# Paired substitutions in an antibody Fv against a Streptomyces STAS domain-containing protein

The target was a STAS domain-containing protein from Streptomyces.

Target sequence: MAEERMTDREQVGNLGKLTVVAAATDGIRVLSPAGEIDYTNAETLRQALDVTGITRPRIVVDLRQVTFMDSTGVNILIAAYQAVTAAEGWIRLAAPTQAVLRVLQLVGIDSFIACRPTLREALTP

Starting Fv (heavy chain H: and light chain L:, each numbered sequentially; target residues take no prefix): VH: QVQLQESGAGLVKPSETLSLTCGVAGGSISYHFLSWIRQPPGKGLEWIGEIKVSGSTRYNPSLKSRVTISVDTSKSQFSLKLSSVTAADTAVYYCARSGDDDDHPTLIAYWGQGTLVTVSS VL: DIQMTQSPSILSASVGDRVTITCRASQSEFNIYAWYQQKPGKAPTLVIYDSTKLASGVPSRFSGTESGTEFTLTISSLQPDDFATYYCQQRSLLSLTFGQGTKLEIK

All structures and binding effects described here were predicted by computation, and none was measured in a laboratory.

## 1. L:F30Y and L:R91S

In the starting Fv, which served as the first working design, L:F30 in CDR-L1 lay against I78, Y81, Q82 and F112, and L:R91 in CDR-L3 hydrogen-bonded to S111. With these two changes, predicted binding worsened greatly, and neither was kept. The mutant could not be placed reliably on the target. Serine was probably too short to reach S111, and the tyrosine hydroxyl may have suited the largely nonpolar patch poorly.

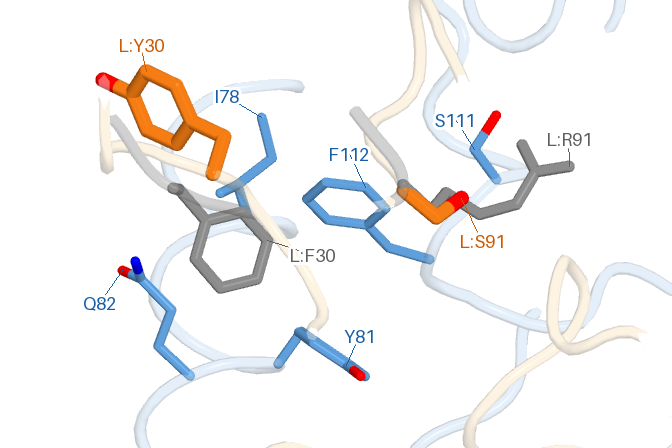
L:F30Y and L:R91S overlaid on the working design's pose near I78, Y81, Q82, S111 and F112, with old side chains gray, new ones orange and target residues blue. Each close-up shows one of several predicted models, with close polar atoms joined by dashes; the description keeps to bonds found in a majority of the models.

## 2. L:F30L and L:N31S

Both changes lay in CDR-L1, where L:F30 covered I78, Y81, Q82 and F112, and L:N31 only grazed F112. Predicted affinity rose sharply, and this mutant became the working design.

L:L30 retained Q82 and F112, while L:S31 remained peripheral. In CDR-H3, H:D102 gained a salt bridge to R116, H:D103 met W90 and H:P105 met F112. H:S54 lost its hydrogen bond to Q105, and H:T106 lost contact with F112. The smaller, still hydrophobic leucine may have let the Fv settle differently, although neither change was tested alone.

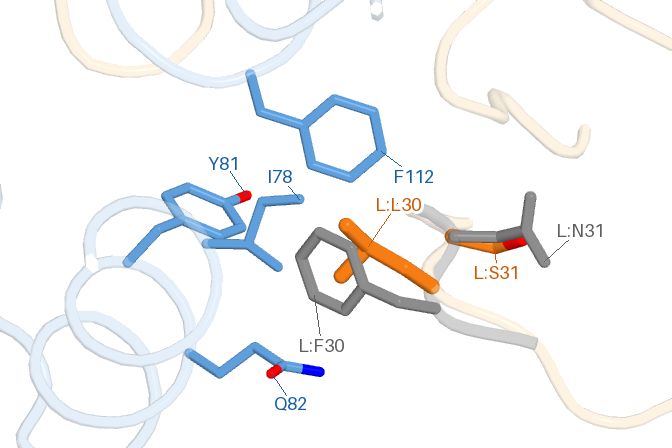
L:F30L and L:N31S beside target residues I78, Y81, Q82 and F112.

## 3. H:K52V and H:T106N

H:K52 in CDR-H2 formed a salt bridge with D110, while H:T106 in CDR-H3 rested on S111 and hydrogen-bonded to its backbone. The mutant was expected to bind much more weakly than the working design and was dropped. No dependable complex emerged. Valine offers D110 neither a charge nor a side-chain hydrogen bond, a plausible cause that could not be separated from the asparagine's effect.

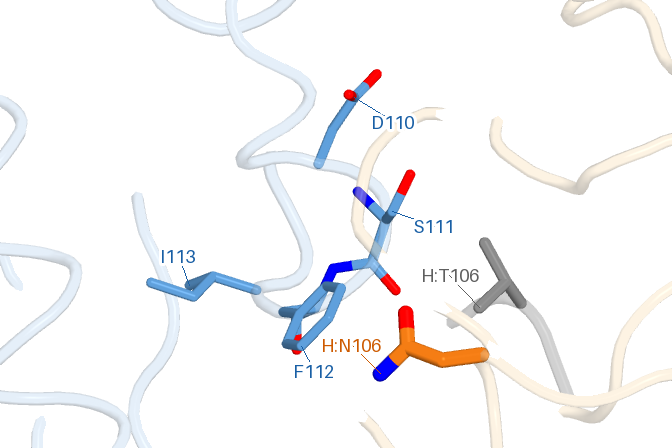
H:T106N overlaid on the working design's pose near D110, S111, F112 and I113.

## 4. H:S54H and L:L93F

H:S54 in CDR-H2 scarcely reached Q105. L:L93 in CDR-L3 contacted V107, G108 and F112 and hydrogen-bonded through its backbone to S111. The mutant was modelled as about equally effective a binder, so the working design was retained.

L:F93 preserved those interactions and added I78, while H:H54 only brushed L101 and Q105. The R116 salt bridge passed from H:D102 to H:D101, H:T106 replaced H:P105 against F112, L:S92 gained a backbone hydrogen bond to S111, and H:D103 left W90. Gains and losses apparently balanced.

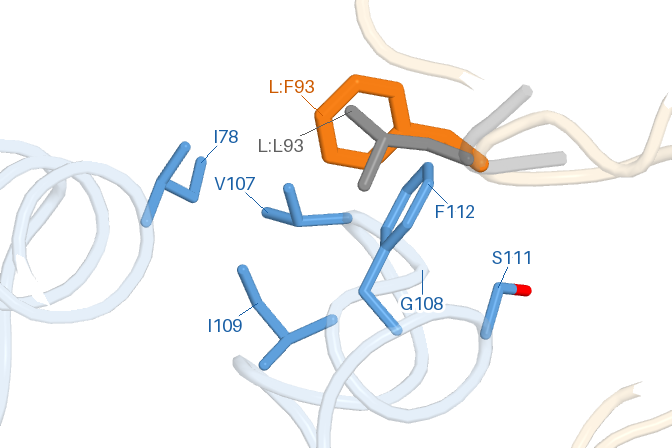
L:L93F among target residues I78, V107, G108, S111 and F112.

## 5. H:T106P and L:L94V

H:T106 hydrogen-bonded to the S111 backbone, and L:L94 in CDR-L3 covered V107 and G108. The changes yielded a binder predicted to grip far less firmly, and they were discarded. Its position on the target was uncertain. Proline cannot donate a hydrogen bond and constrains the loop, while valine has less reach than leucine, so either could have contributed.

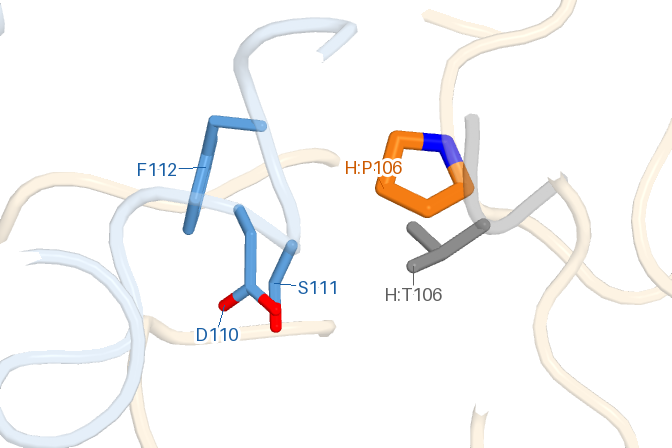
H:T106P beside target residues D110, S111 and F112.

## 6. H:P105S and L:R91N

H:P105 in CDR-H3 sat against F112 and I113, and L:R91 hydrogen-bonded to S111. Computed binding deteriorated severely with this pair, leaving the working design in place. No binding mode could be assigned with confidence. Serine may have loosened the loop and removed nonpolar surface, and asparagine probably lacked the reach of arginine.

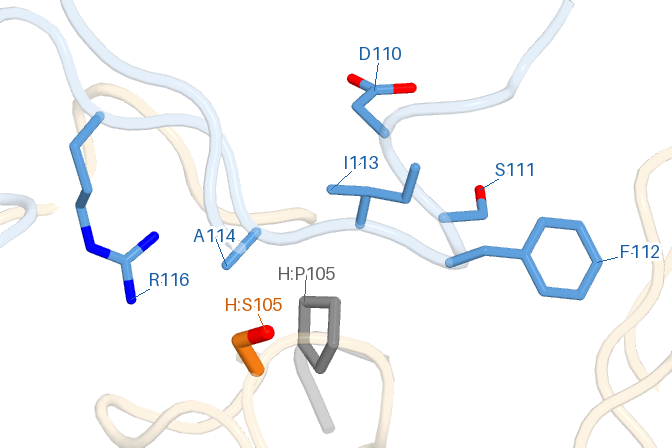
H:P105S near target residues S111, F112, I113 and A114.

## 7. H:Y31F and H:D102N

H:Y31 in CDR-H1 lay against R116, P117 and E121, hydrogen-bonding to the last. H:D102 contacted R92 and A114 and formed a salt bridge with R116. Predicted affinity fell steeply, and the mutant was set aside.

H:F31 kept R116 and P117 but lost E121, and H:N102 merely skimmed W90 and R92. The Fv shifted, separating H:D103 from W90 and H:P105 from F112. Both changes nearly preserved side-chain shape, which suggested that the missing hydroxyl, the altered polar group at H:102, or both were responsible.

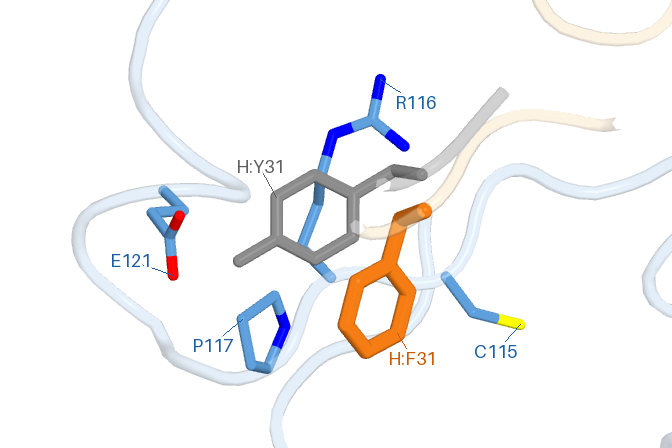
H:Y31F beside target residues C115, R116, P117 and E121.

## 8. H:F33H and H:T106N

H:F33 in CDR-H1 rested on D110 and S111, and H:T106 engaged S111 and its backbone. Binding was expected to be roughly on par with the working design, and the changes were not adopted.

H:H33 now touched S111 and hydrogen-bonded to its backbone, while H:N106 did the same with F112. H:K52 exchanged its salt bridge for a hydrogen bond to the D110 backbone, H:R58 lost its bond to S111, and H:D101 took over R116 from H:D102. Histidine may have compensated by assuming the threonine's former role.

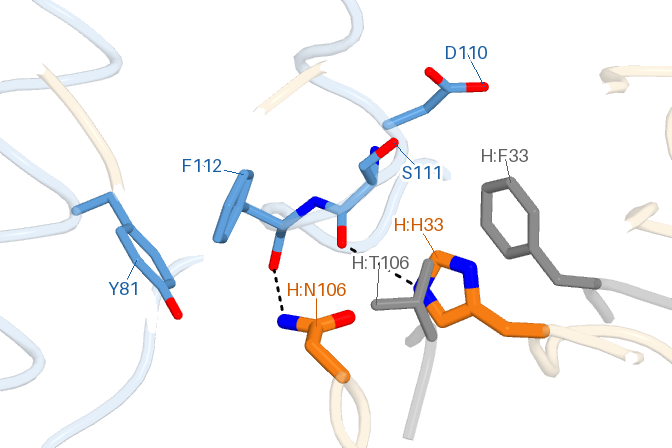
H:F33H and H:T106N with target residues Y81, D110, S111 and F112.

## 9. H:K52N and L:R91Y

H:K52 paired with the charge of D110, and L:R91 hydrogen-bonded to the adjacent S111. The mutant was predicted to be a far weaker binder and was rejected. It gave no trustworthy bound structure. A short neutral amide and a rigid aromatic ring were probably poor substitutes for long, flexible basic side chains, though their separate costs were unknown.

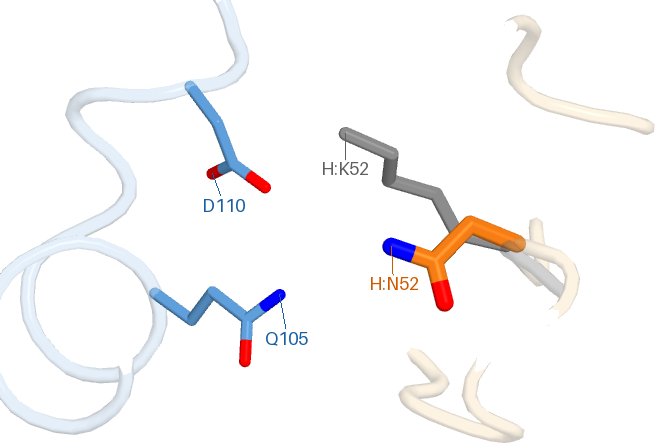
H:K52N overlaid on the working design's pose near Q105 and D110.

## 10. H:Y31I and L:L93H

H:Y31 engaged R116, P117 and E121, while L:L93 covered V107, G108 and F112 and bonded through its backbone to S111. These changes produced a much looser predicted grip and were not retained. The new contacts could not be established. Isoleucine lacks the tyrosine's ring and hydroxyl, and histidine brings polar atoms to a hydrophobic patch, so both sites may have suffered.

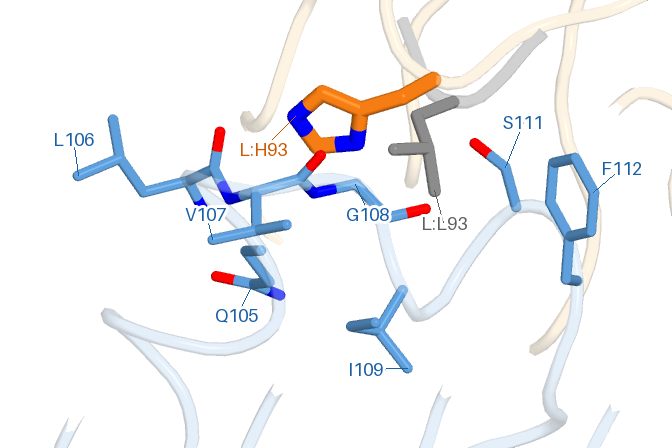
L:L93H overlaid on the working design's pose near V107, G108, S111 and F112.

## 11. H:F33L and L:L30Y

H:F33 contacted D110 and S111, and L:L30 contacted Q82 and F112. Modelled binding worsened markedly when both were replaced, and the working design stood. No convincing arrangement on the target was found. As in mutant 1, tyrosine at L:30 may have been too bulky or polar, while leucine at H:33 removed the flat ring common to phenylalanine and histidine.

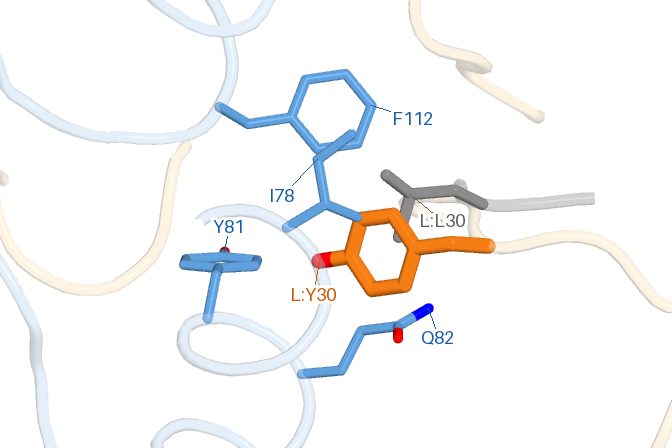
L:L30Y beside target residues I78, Y81, Q82 and F112.

## 12. H:R58K and L:L94F

H:R58 in CDR-H2 formed a salt bridge with D110 and hydrogen bonds to S111 and the Q105 backbone. L:L94 lay over V107 and G108. Computed affinity was sharply down, and the pair was discarded. The bound geometry remained unresolved. Lysine keeps the charge but probably could not reproduce arginine's branched bonding network, and phenylalanine may have crowded the surface at G108.

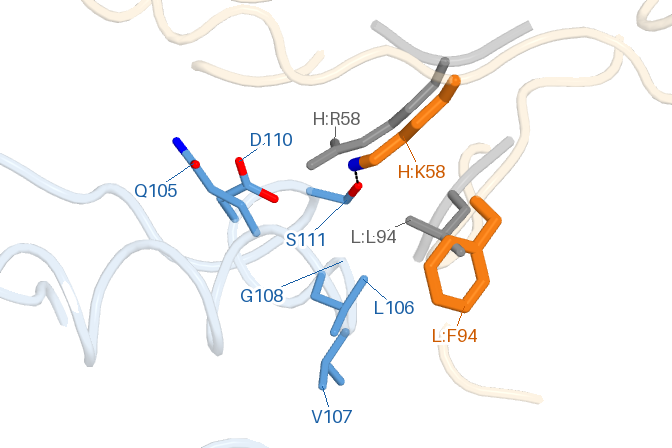
H:R58K and L:L94F with target residues Q105, V107, G108, D110 and S111.

## 13. H:T106Y and L:L30Y

H:T106 bonded to the S111 backbone, and L:L30 sat against Q82 and F112. The double tyrosine mutant was expected to show far weaker binding and was not carried forward. Its placement was unreliable. A large ring may not have fitted where threonine approached the target backbone, but L:L30Y, also present in mutant 11, could have accounted for the loss.

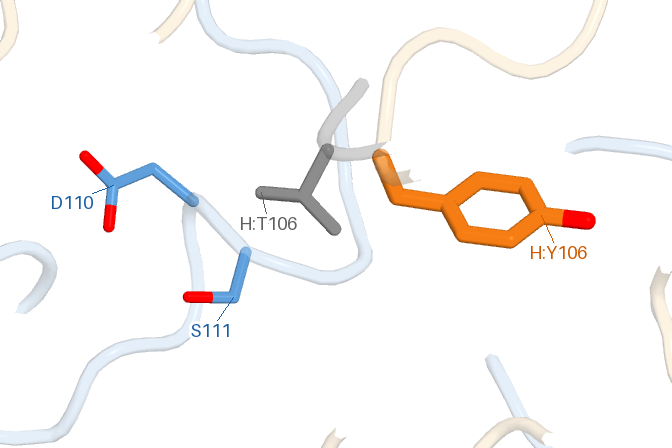
H:T106Y overlaid on the working design's pose near D110 and S111.

## 14. L:L30K and L:L94V

Both leucines supplied nonpolar contact, L:L30 to Q82 and F112 and L:L94 to V107 and G108. The mutant was computed to be a much poorer binder and was dropped. No well-defined complex was obtained. A charge beside F112 was plausibly costly, although L:L94V had also accompanied a large loss in mutant 5.

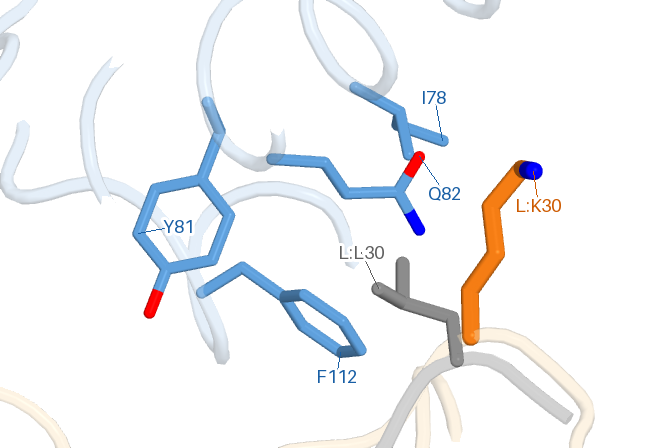
L:L30K beside target residues I78, Y81, Q82 and F112.

## 15. H:K52N and L:S31L

H:K52 formed its salt bridge with D110, whereas L:S31 made only glancing contact with F112. The resulting binder was predicted to hold the target far less firmly, and the working design was kept. Its contacts were indeterminate. Because L:31 was peripheral and mutants 3 and 9 had also lacked H:K52, loss of the lysine was the likelier cause.

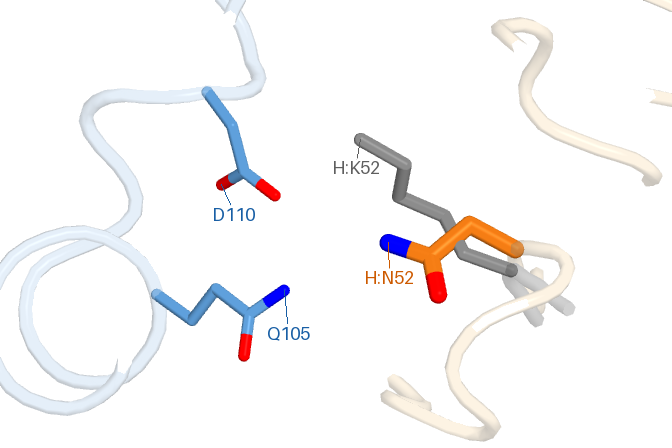
H:K52N superposed on the working design's pose, with target residues Q105 and D110.

## 16. H:D102Q and L:S92I

H:D102 touched R92 and A114 and paired with the charge of R116, while L:S92 in CDR-L3 only grazed S111 and F112. Predicted binding improved greatly, and this mutant became the working design.

H:Q102 lay against R92 and R116 and hydrogen-bonded to the backbones of E121 and T124, while L:I92 remained marginal. The longer glutamine apparently reached partners that outweighed the lost salt bridge, although a contribution from the isoleucine could not be excluded.

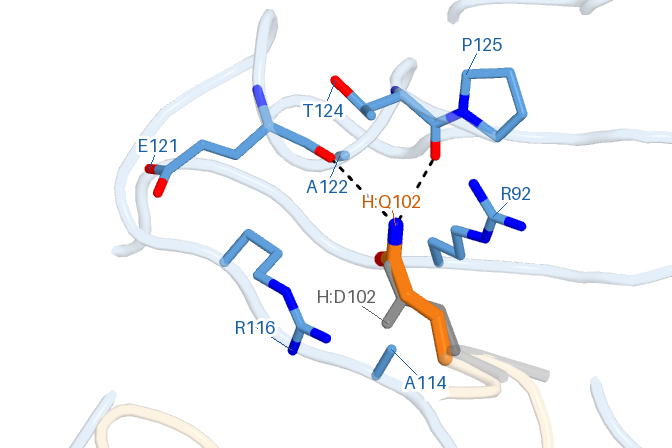
H:D102Q among target residues R92, A114, R116, E121 and T124.

## 17. H:Q102D and H:T106N

H:Q102 contacted R92, R116 and the E121 and T124 backbones, and H:T106 engaged S111. Predicted affinity dropped sharply, and neither change was kept.

The restored H:D102 found no stable partner, and H:N106 turned to F112 and its backbone. H:D101 gained a salt bridge to R116, but H:D103 lost W90 and its salt bridge to R92, and H:F33 left D110. Losing the glutamine's hydrogen bonds probably mattered, and H:N106 lacked the histidine that may have compensated in mutant 8.

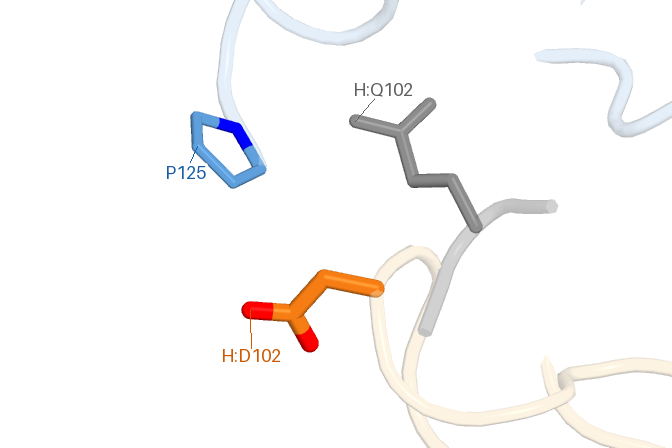
H:Q102D near target residue P125, with the working design overlaid on the mutant's pose.

## Final design and interface preferences

Mutant 16 ranked best overall, carrying L:F30L, L:N31S, H:D102Q and L:S92I. It was predicted to bind far better than the starting Fv, through a confidently modelled interface.

Final sequence: VH: QVQLQESGAGLVKPSETLSLTCGVAGGSISYHFLSWIRQPPGKGLEWIGEIKVSGSTRYNPSLKSRVTISVDTSKSQFSLKLSSVTAADTAVYYCARSGDDQDHPTLIAYWGQGTLVTVSS VL: DIQMTQSPSILSASVGDRVTITCRASQSELSIYAWYQQKPGKAPTLVIYDSTKLASGVPSRFSGTESGTEFTLTISSLQPDDFATYYCQQRILLSLTFGQGTKLEIK

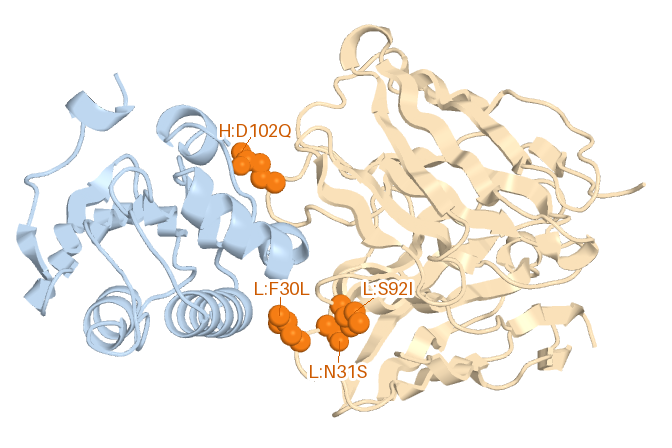
The final complex, with the target pale blue, the binder pale orange and side chains that differ from the start as orange spheres.

Because every mutant carried two changes, preferences at single positions remained inferences. The predictions favored a polar network around D110 and S111, built from long basic side chains at H:52, H:58 and L:91, a flat ring at H:33 and a small hydrogen-bonding residue at H:106. Beside it, they favored nonpolar cover: leucine at L:30 against Y81, Q82 and F112, leucine or phenylalanine at L:93, leucine at L:94 over V107 and G108, and proline at H:105. Around W90, R92 and the stretch from R116 to T124, they favored H:Y31 and H:Q102, supported by H:D103.

The predictions disfavored mutants that replaced the basic residues, even with lysine at H:58, or that removed the tyrosine at H:31. Large predicted losses also accompanied tyrosine or lysine at L:30, histidine at L:93, valine or phenylalanine at L:94, and proline or tyrosine at H:106. Asparagine at H:106 was tolerated only alongside histidine at H:33.